# Designing a minibinder against a DUF6265 protein

The target is a DUF6265 domain-containing protein from Novosphingobium, and the sequence used may be one domain of it. The site combines strands bearing hydrophobic side chains with loops rich in polar and acidic ones. The binder has 65 residues and three helices. All structures and binding effects described here are computed, not measured at the bench.

Target sequence: MTKATFLALAGAILAPQAAHAGPAATLADLAWLQGTWEGEGVEGAPAVEAYSPPAGGQMVGHFRQLDKDGSVMFYELITIVEEGDSLAYRLKHFNADLTGWEDKDKIVSFPLTGRTATRFDFSGLAYERTAKDRMTATVVVNEGGKQETLVFRFRRKGR

Starting binder: SAKEEREIIHDMQKQVIKLLEAGEDKAAEDLGRKFYEELKAAGNDSAARLYKSLKAIVMFYSPAQ

Predicted structure:
Amino acid sequence: MTKATFLALAGAILAPQAAHAGPAATLADLAWLQGTWEGEGVEGAPAVEAYSPPAGGQMVGHFRQLDKDGSVMFYELITIVEEGDSLAYRLKHFNADLTGWEDKDKIVSFPLTGRTATRFDFSGLAYERTAKDRMTATVVVNEGGKQETLVFRFRRKGR
Amino acid sequence: SAKEEREIIHDMQKQVIKLLEAGEDKAAEDLGRKFYEELKAAGNDSAARLYKSLKAIVMFYSPAQ
């Protein structure tokens, strides 16, 4: 005999006033992400992720994945924006020559769906500060027709 | 010409992306392999670059919400 159905509905439905479209967060809560991060990604090849400080309600950044032969595999241009009382992670993908994958008006957007003081989950893309100069990025990718989780272990690049 | 080649390769990428948008992941991978073989058979030096770019697209492209 299950009852979890009525309890789940009561909890979710009766609390939406306090629930925002996602967990409450501001760019100040994520400002530790600014700067340049270096690590290894696809097949162990070098990856970089970098963000400007928050300005204009956004953090702008980029991701660069190299191939094993040292050539650029692809780029992302990224904005993390305040949306309602929460955050959204937006991006577009580009080839090494800056031709884009997405159509002109398509925006890839991941709302914030979970957070702690040090971890921000954007609907399958997560950033976690593991030390002052270390963080991990976790992303669900398609590999061989199967969804896999890829973990980028980053260290902050010194100046 | 280099411009014409880039446009052809970009059109090949768009066709693969269209299949990914439709959830046809295996068909997208098969089409990418077919395009690679066609360029290789034609002696086109861009075949290896096309293959690498299509691998990235299959792995990281996010279908429409």

Every swap is in the binder, and residues of its partner are marked "target". Each trial modifies the current lead, the best design so far, and is compared with it.

## Trial 1

With phenylalanine in place of Ile17 (helix 1) and threonine in place of Ser53 (helix 3), the design greatly underperforms in silico. Phe17 keeps isoleucine's contact with target Trp101 and reaches Glu102, while position 53 still only grazes target Asn95. The binder shifts, however, and its Tyr61 loses both Trp101 and Glu102. The larger ring may displace a useful neighbour.

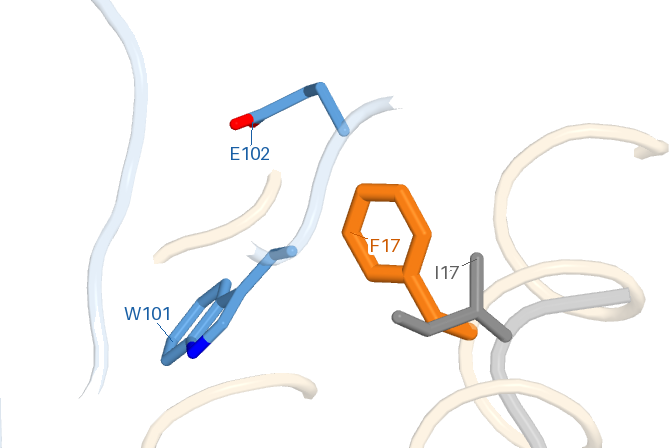
Phenylalanine in place of Ile17 near target Trp101 and Glu102, with the old side chain gray, the new one orange and target residues blue. Only one of the repeated predictions is pictured each time, with dashes for its possible hydrogen bonds; the text counts only contacts that most of the models share.

## Trial 2

Tyrosine in place of Arg6 and Lys55, aspartate in place of Glu29 and phenylalanine in place of Met59 give a far poorer predicted binder. No reliable placement emerges. On helix 3, Lys55 had paired with target Glu43, and Met59 had rested against target Val141 and Glu143. Rigid rings may suit these sites less than flexible chains do.

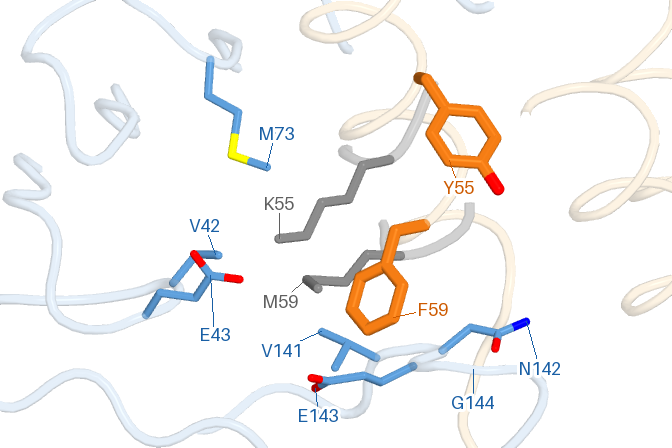
Phe59 and Tyr55 overlaid on the earlier pose, near target Glu43, Val141 and Glu143.

## Trial 3

With arginine in place of Lys52 and glutamate in place of Ser53, both on helix 3, the design outperforms in silico. Arg52 retains the salt bridge to target Asp67 but not that to Asp69, and Glu53 only brushes target Val72 and Met73. The contacts do not explain the gain. This becomes the current lead.

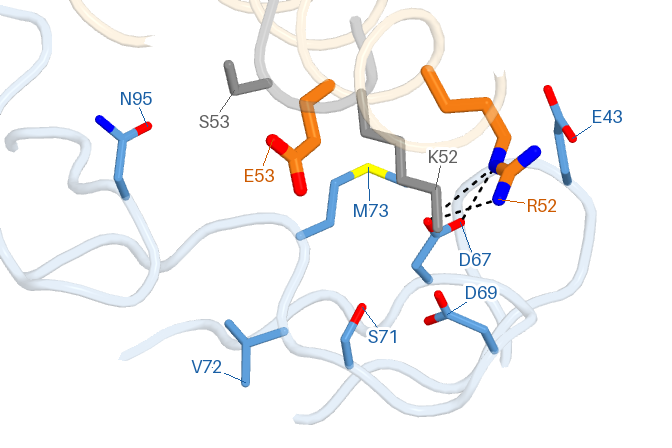
Arg52 and Glu53 beside target Asp67, Asp69, Val72 and Met73.

## Trial 4

Asparagine in place of Arg52, phenylalanine in place of Lys55, leucine in place of Met59 and glutamine in place of Ala64 are predicted to weaken binding greatly. The pose becomes uncertain. Neutral asparagine cannot reproduce the salt bridge to target Asp67, and branched leucine may fit target Val141 less well than methionine.

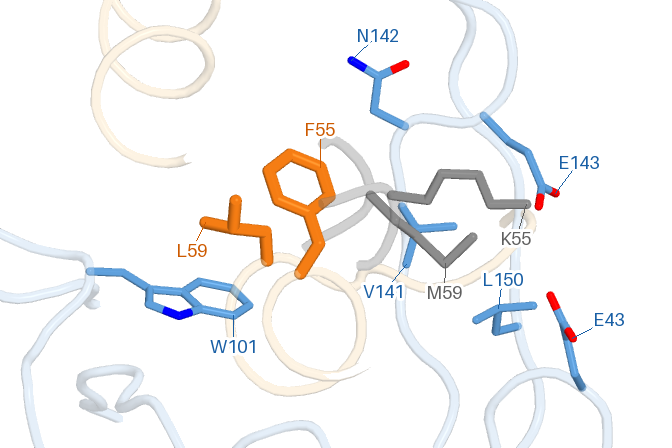
Leu59 and Phe55 overlaid on the earlier pose, near target Glu43, Val141 and Glu143.

## Trial 5

Glycine in place of Asp25, histidine in place of Glu29 and leucine in place of Phe60 make a much poorer predicted binder, with no dependable pose. Phe60, on helix 3, had nestled among target Val42, Phe74, Trp101, Val141, Leu150 and Phe152. Leucine may underfill this hydrophobic pocket. Glycine also removes the side chain on helix 2 that hydrogen-bonded to target Asn142.

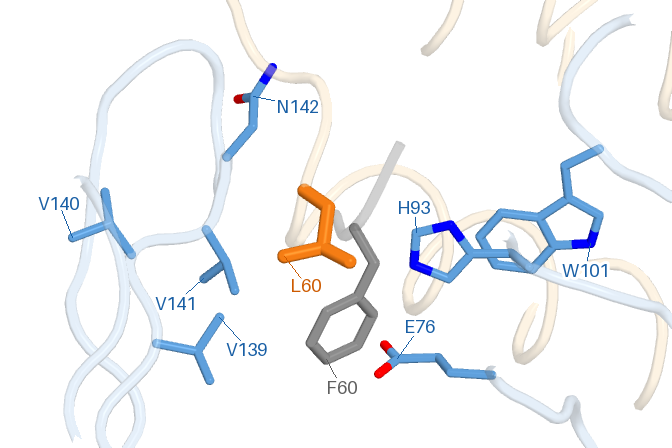
Leu60 overlaid on the earlier pose, near target His93, Trp101 and Val141.

## Trial 6

Given aspartate in place of Arg6, arginine in place of Glu29 and glutamate in place of Phe60, the design is predicted to bind far more weakly. Its position is unresolved. Glu60 would bury a charge in the hydrophobic pocket, and Asp6 would turn helix 1's attraction to target Asp97 into repulsion.

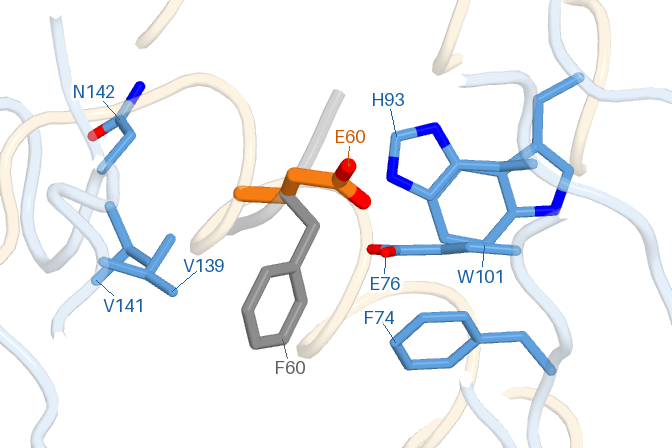
Glu60 overlaid on the earlier pose, near target Phe74, Trp101 and Val141.

## Trial 7

Aspartate in place of Glu53 and tyrosine in place of Lys55 underperform badly in silico, leaving no trustworthy pose. Both original residues made only slight contact, so the contacts offer little explanation. Aspartate's lower helix propensity may contribute.

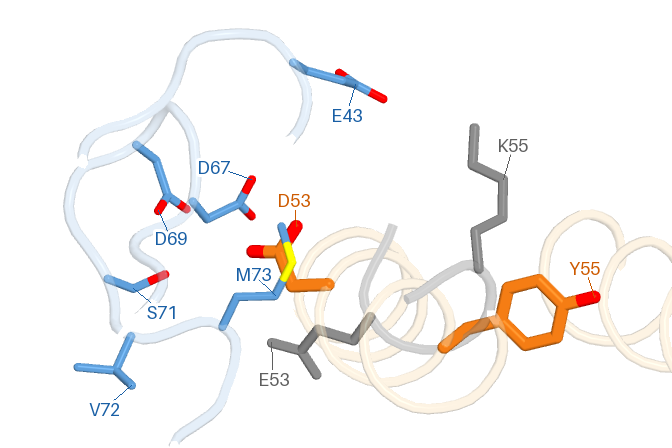
Tyr55 and Asp53 overlaid on the earlier pose, near target Glu43, Val72 and Met73.

## Trial 8

Helix 3 receives tyrosine in place of Arg49 and Arg52, glutamate in place of Lys55 and isoleucine in place of Val58. Predicted binding is far weaker, and the binder finds no settled position. The swaps strip positive charge from a surface facing target Glu43, Asp67 and Asp69, probably spoiling their electrostatic match.

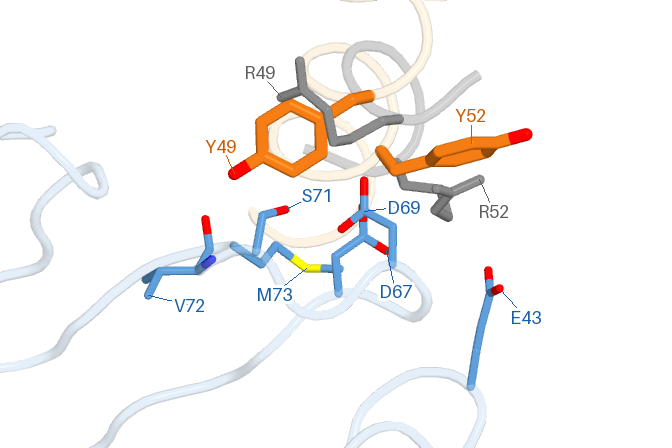
Tyr49 and Tyr52 overlaid on the earlier pose, near target Asp67, Asp69 and Ser71.

## Trial 9

Lysine in place of Arg52, serine in place of Glu53 and arginine in place of Tyr61 yield a far poorer predicted binder whose placement is unreliable. The first two swaps restore starting residues, leaving Arg61 as the only difference from the starting design. This suggests that the contact of Tyr61, just past helix 3, with target Trp101 and Glu102 matters.

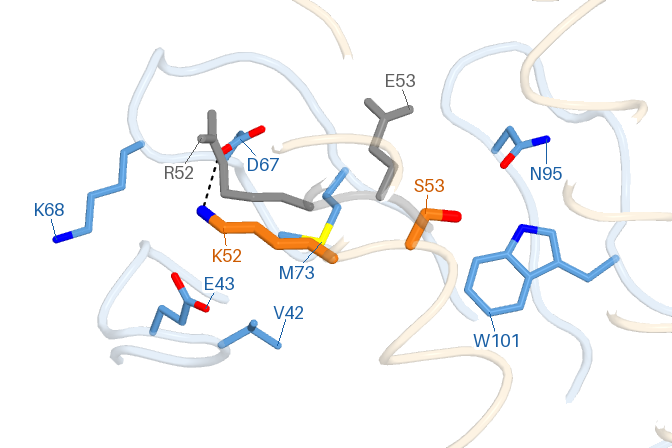
Lys52 and Ser53 with target Asp67, Met73 and Asn95.

## Trial 10

With valine in place of Ile17, glutamine in place of Ile57 and lysine in place of Met59, the design is predicted to bind more weakly. Val17 and Gln57 still touch target Trp101, and Lys59 gains a salt bridge to target Glu143. But the binder moves, and its Ala56 leaves target Phe74. New charge pairs apparently do not compensate for smaller or more polar side chains around Trp101.

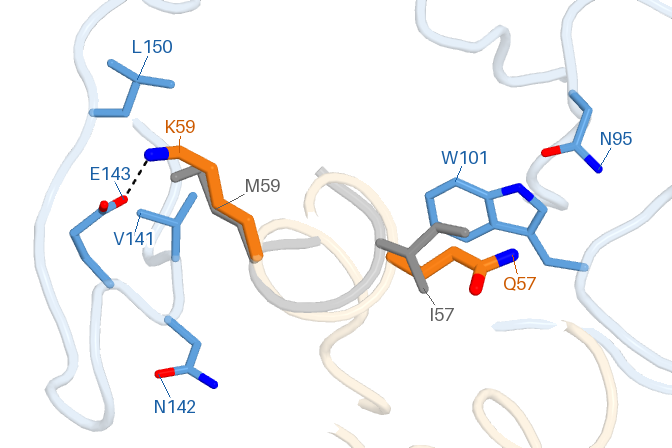
Lys59 and Gln57 near target Trp101, Val141 and Glu143.

## Trial 11

Tryptophan in place of Arg52, valine in place of Ile57, methionine in place of Tyr61 and tyrosine in place of Ser62 greatly underperform in silico. No convincing complex forms. The swaps remove the charge facing target Asp67 and alter the side chains against target Trp101, and either could be responsible.

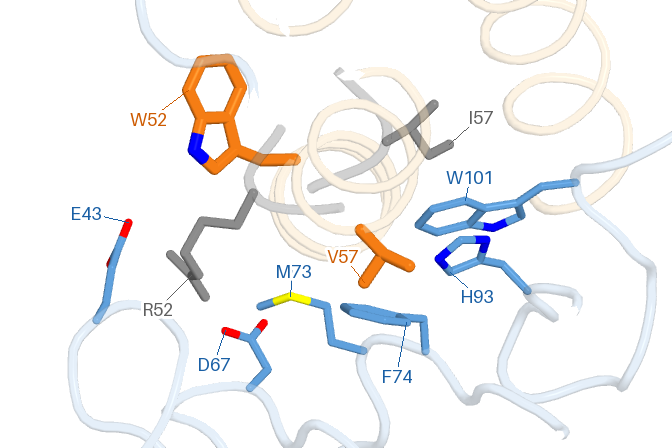
Trp52 and Val57 overlaid on the earlier pose, near target Asp67 and Trp101.

## Trial 12

The swaps are phenylalanine in place of His10, serine in place of Glu53, glycine in place of Ala56 and valine in place of Ser62. The result is a much poorer predicted binder, without a credible pose. Phenylalanine cannot make His10's hydrogen bond from helix 1 to target Asp97. Glycine removes the methyl group against target Met73 and Phe74 and may loosen helix 3.

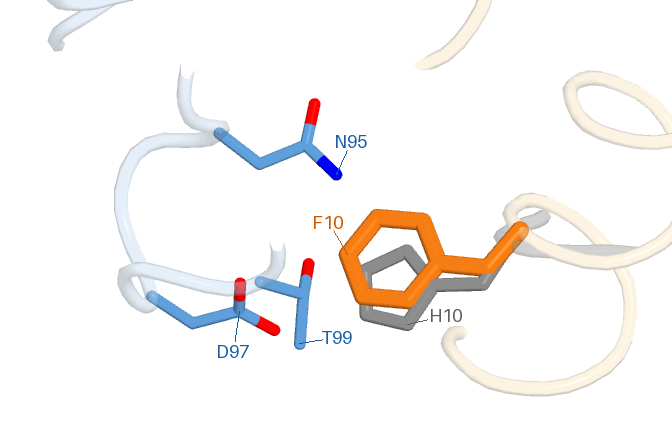
Phe10 overlaid on the earlier pose, near target Asn95, Asp97 and Thr99.

## Trial 13

With arginine in place of Glu29 and tryptophan in place of Glu53, binding is predicted to be far weaker. Trp53 reaches target Trp101, while Arg29, on helix 2, leaves target Gly144. The binder shifts, and its Asp25 and Met59 lose their hydrogen bonds to target Asn142. The added bulk may pull it off this edge of the site.

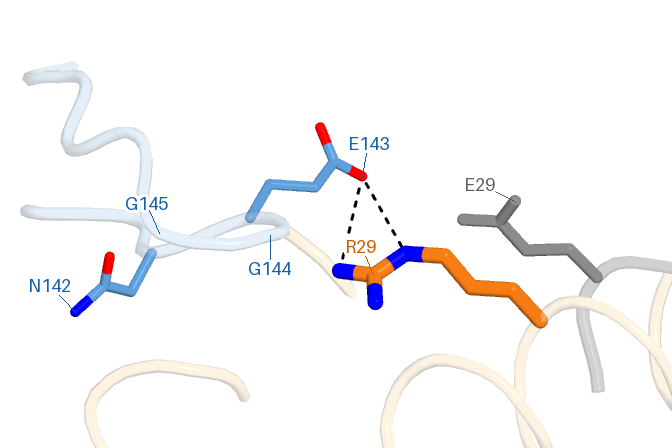
Arginine in place of Glu29 beside target Asn142 to Gly145.

## Trial 14

Proline in place of Asp11, valine in place of Gln13, lysine in place of Arg52 and leucine in place of Ala56 make a far poorer predicted binder. Leu56 additionally reaches target Val42, but the pose shifts and binder Tyr61 leaves target Trp101. Valine cannot keep Gln13's hydrogen bond to target Asn95, and proline probably distorts helix 1.

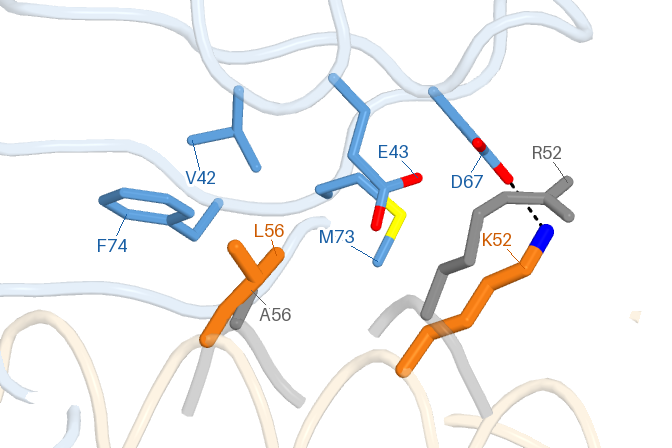
Leu56 and Lys52 near target Val42, Asp67, Met73 and Phe74.

## Trial 15

With asparagine in place of Asp25, proline in place of Asp45 and valine in place of Ser62, the design is predicted to bind more tightly. In the binder's tail, serine had only skimmed target Val108 and Phe110. Valine sits against both, as suits a nonpolar patch, and its backbone hydrogen-bonds to target Lys106. Asn25 stays beside target Asn142, and Pro45 lies in a loop with no steady contact.

Val62 is a plausible contributor, though it is not isolated here and also appeared in trial 12. All three swaps enter the current lead.

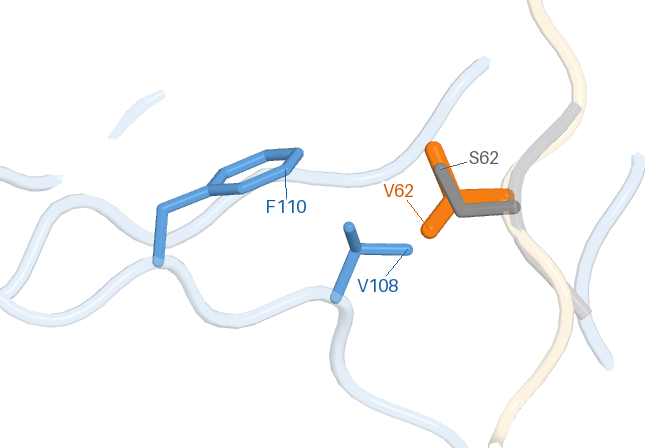
Valine in place of Ser62 beside target Val108 and Phe110.

## Trial 16

Asparagine in place of His10 and glycine in place of Phe60 greatly underperform in silico, and the pose is no longer well defined. Glycine leaves nothing to fill the hydrophobic pocket, the likelier cause, although His10's hydrogen bond to target Thr99 may also be missed.

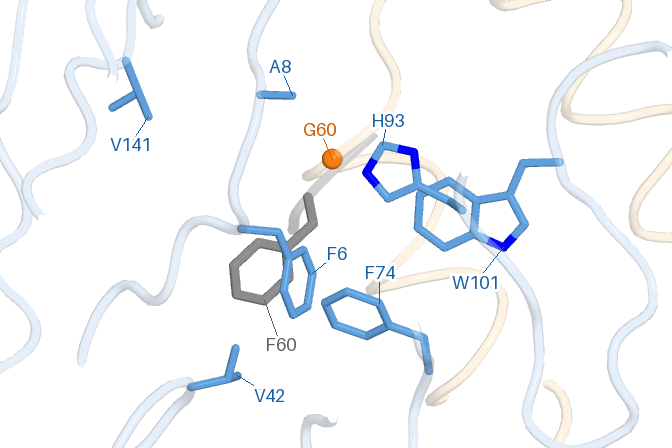
Glycine in place of Phe60, with target Val42, Phe74, Trp101 and Val141.

## Trial 17

Aspartate in place of Glu29, arginine in place of Phe35 and Glu53, and proline in place of Ala64 give a better predicted binder. Glu53 had rested on target Asn95, whereas Arg53 forms a salt bridge with target Asp67, hydrogen-bonds to Ser71 and lies along Met73. Its long, positive side chain seems well suited to this acidic loop.

As the pose adjusts, Asp29 settles against target Gly144 and Pro64 against target Lys106, while Arg35 makes no steady contact. The credit cannot be divided, and all four swaps join the current lead.

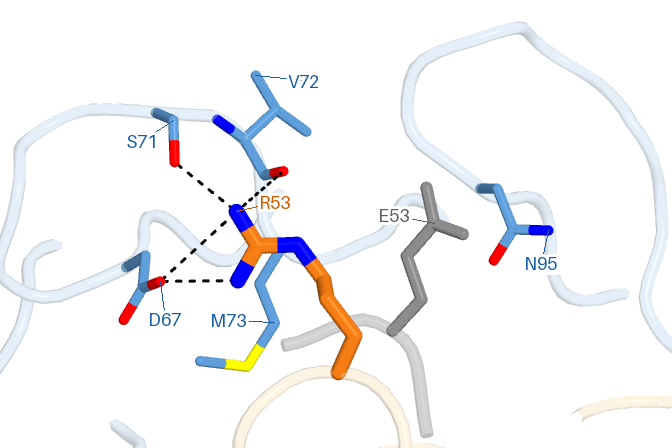
Arginine in place of Glu53 near target Asp67, Ser71 and Met73.

## Trial 18

With tryptophan in place of Arg6, glutamine in place of Gly23, and valine in place of Arg52 and Phe60, the design is predicted to bind far more weakly. Of the pocket residues that surrounded Phe60, Val60 touches only target Trp101. Val52 gives up the salt bridges to target Asp67 and Asp69. Broader contact by Trp6 around target Asp97 apparently cannot repay these losses.

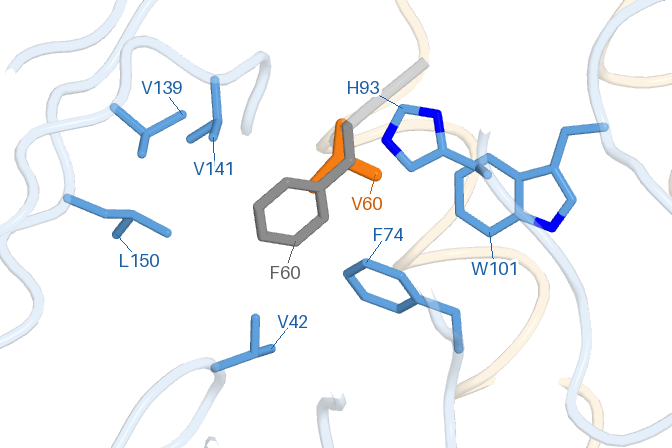
Valine in place of Phe60 among target Val42, Phe74, Trp101 and Leu150.

## Trial 19

Threonine in place of Ile9, lysine in place of Arg49, serine in place of Arg53 and proline in place of Ala56 underperform in silico. Lys49 loses the salt bridge to target Asp69, and Ser53 the bonds to target Asp67 and Ser71, probably loosening the hold on that loop. Pro56 keeps contact with target Met73 and Phe74 but may strain helix 3.

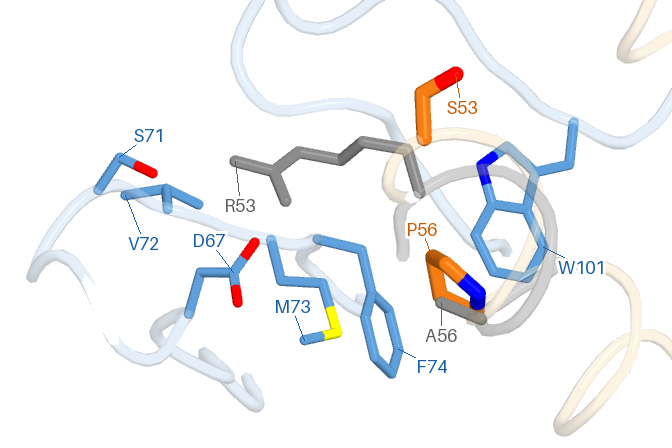
Pro56 and Ser53 near target Asp67, Ser71, Met73 and Phe74.

## What the target asks of a binder

The best design comes from trial 17 and retains the swaps of trials 3 and 15, except that arginine supersedes Glu53. It is a far better predicted binder than the starting design, and its interface is modelled with confidence.

Final binder: SAKEEREIIHDMQKQVIKLLEAGENKAADDLGRKRYEELKAAGNPSAARLYRRLKAIVMFYVPPQ

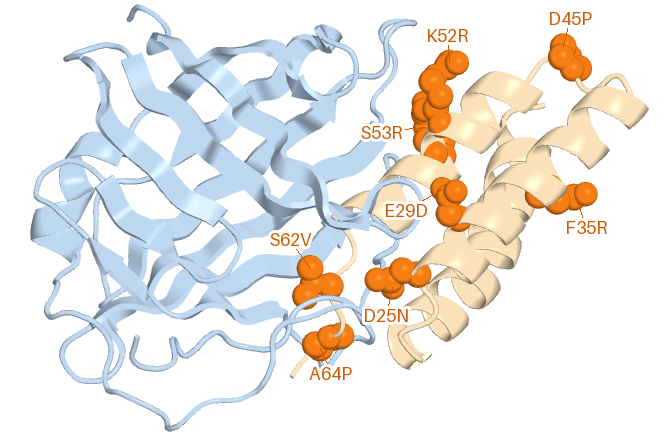
The final complex, with the target pale blue, the binder pale orange and side chains that differ from the start as orange spheres.

Because swaps came in groups, preferences at single positions are inferences. The predictions favor a large aromatic side chain at binder position 60, filling the pocket around target Phe74, Trp101 and Leu150. Around it, they favor Ile17, Ile57 and Tyr61 against target Trp101, a small Ala56 against target Met73 and Phe74, and Met59 against target Val141.

At the rim, they favor arginines at 49, 52 and 53 facing target Asp67 and Asp69, and a compact hydrophobic residue at 62 over target Val108 and Phe110. Polar His10 and Gln13 supply hydrogen bonds to the target loop from Asn95 to Gly100.

They disfavor shrinking or charging position 60, stripping positive charge from helix 3, and putting glycine or proline within the contacting helices. Added bulk also calls for caution, since a larger side chain can gain a contact while the binder shifts away from others.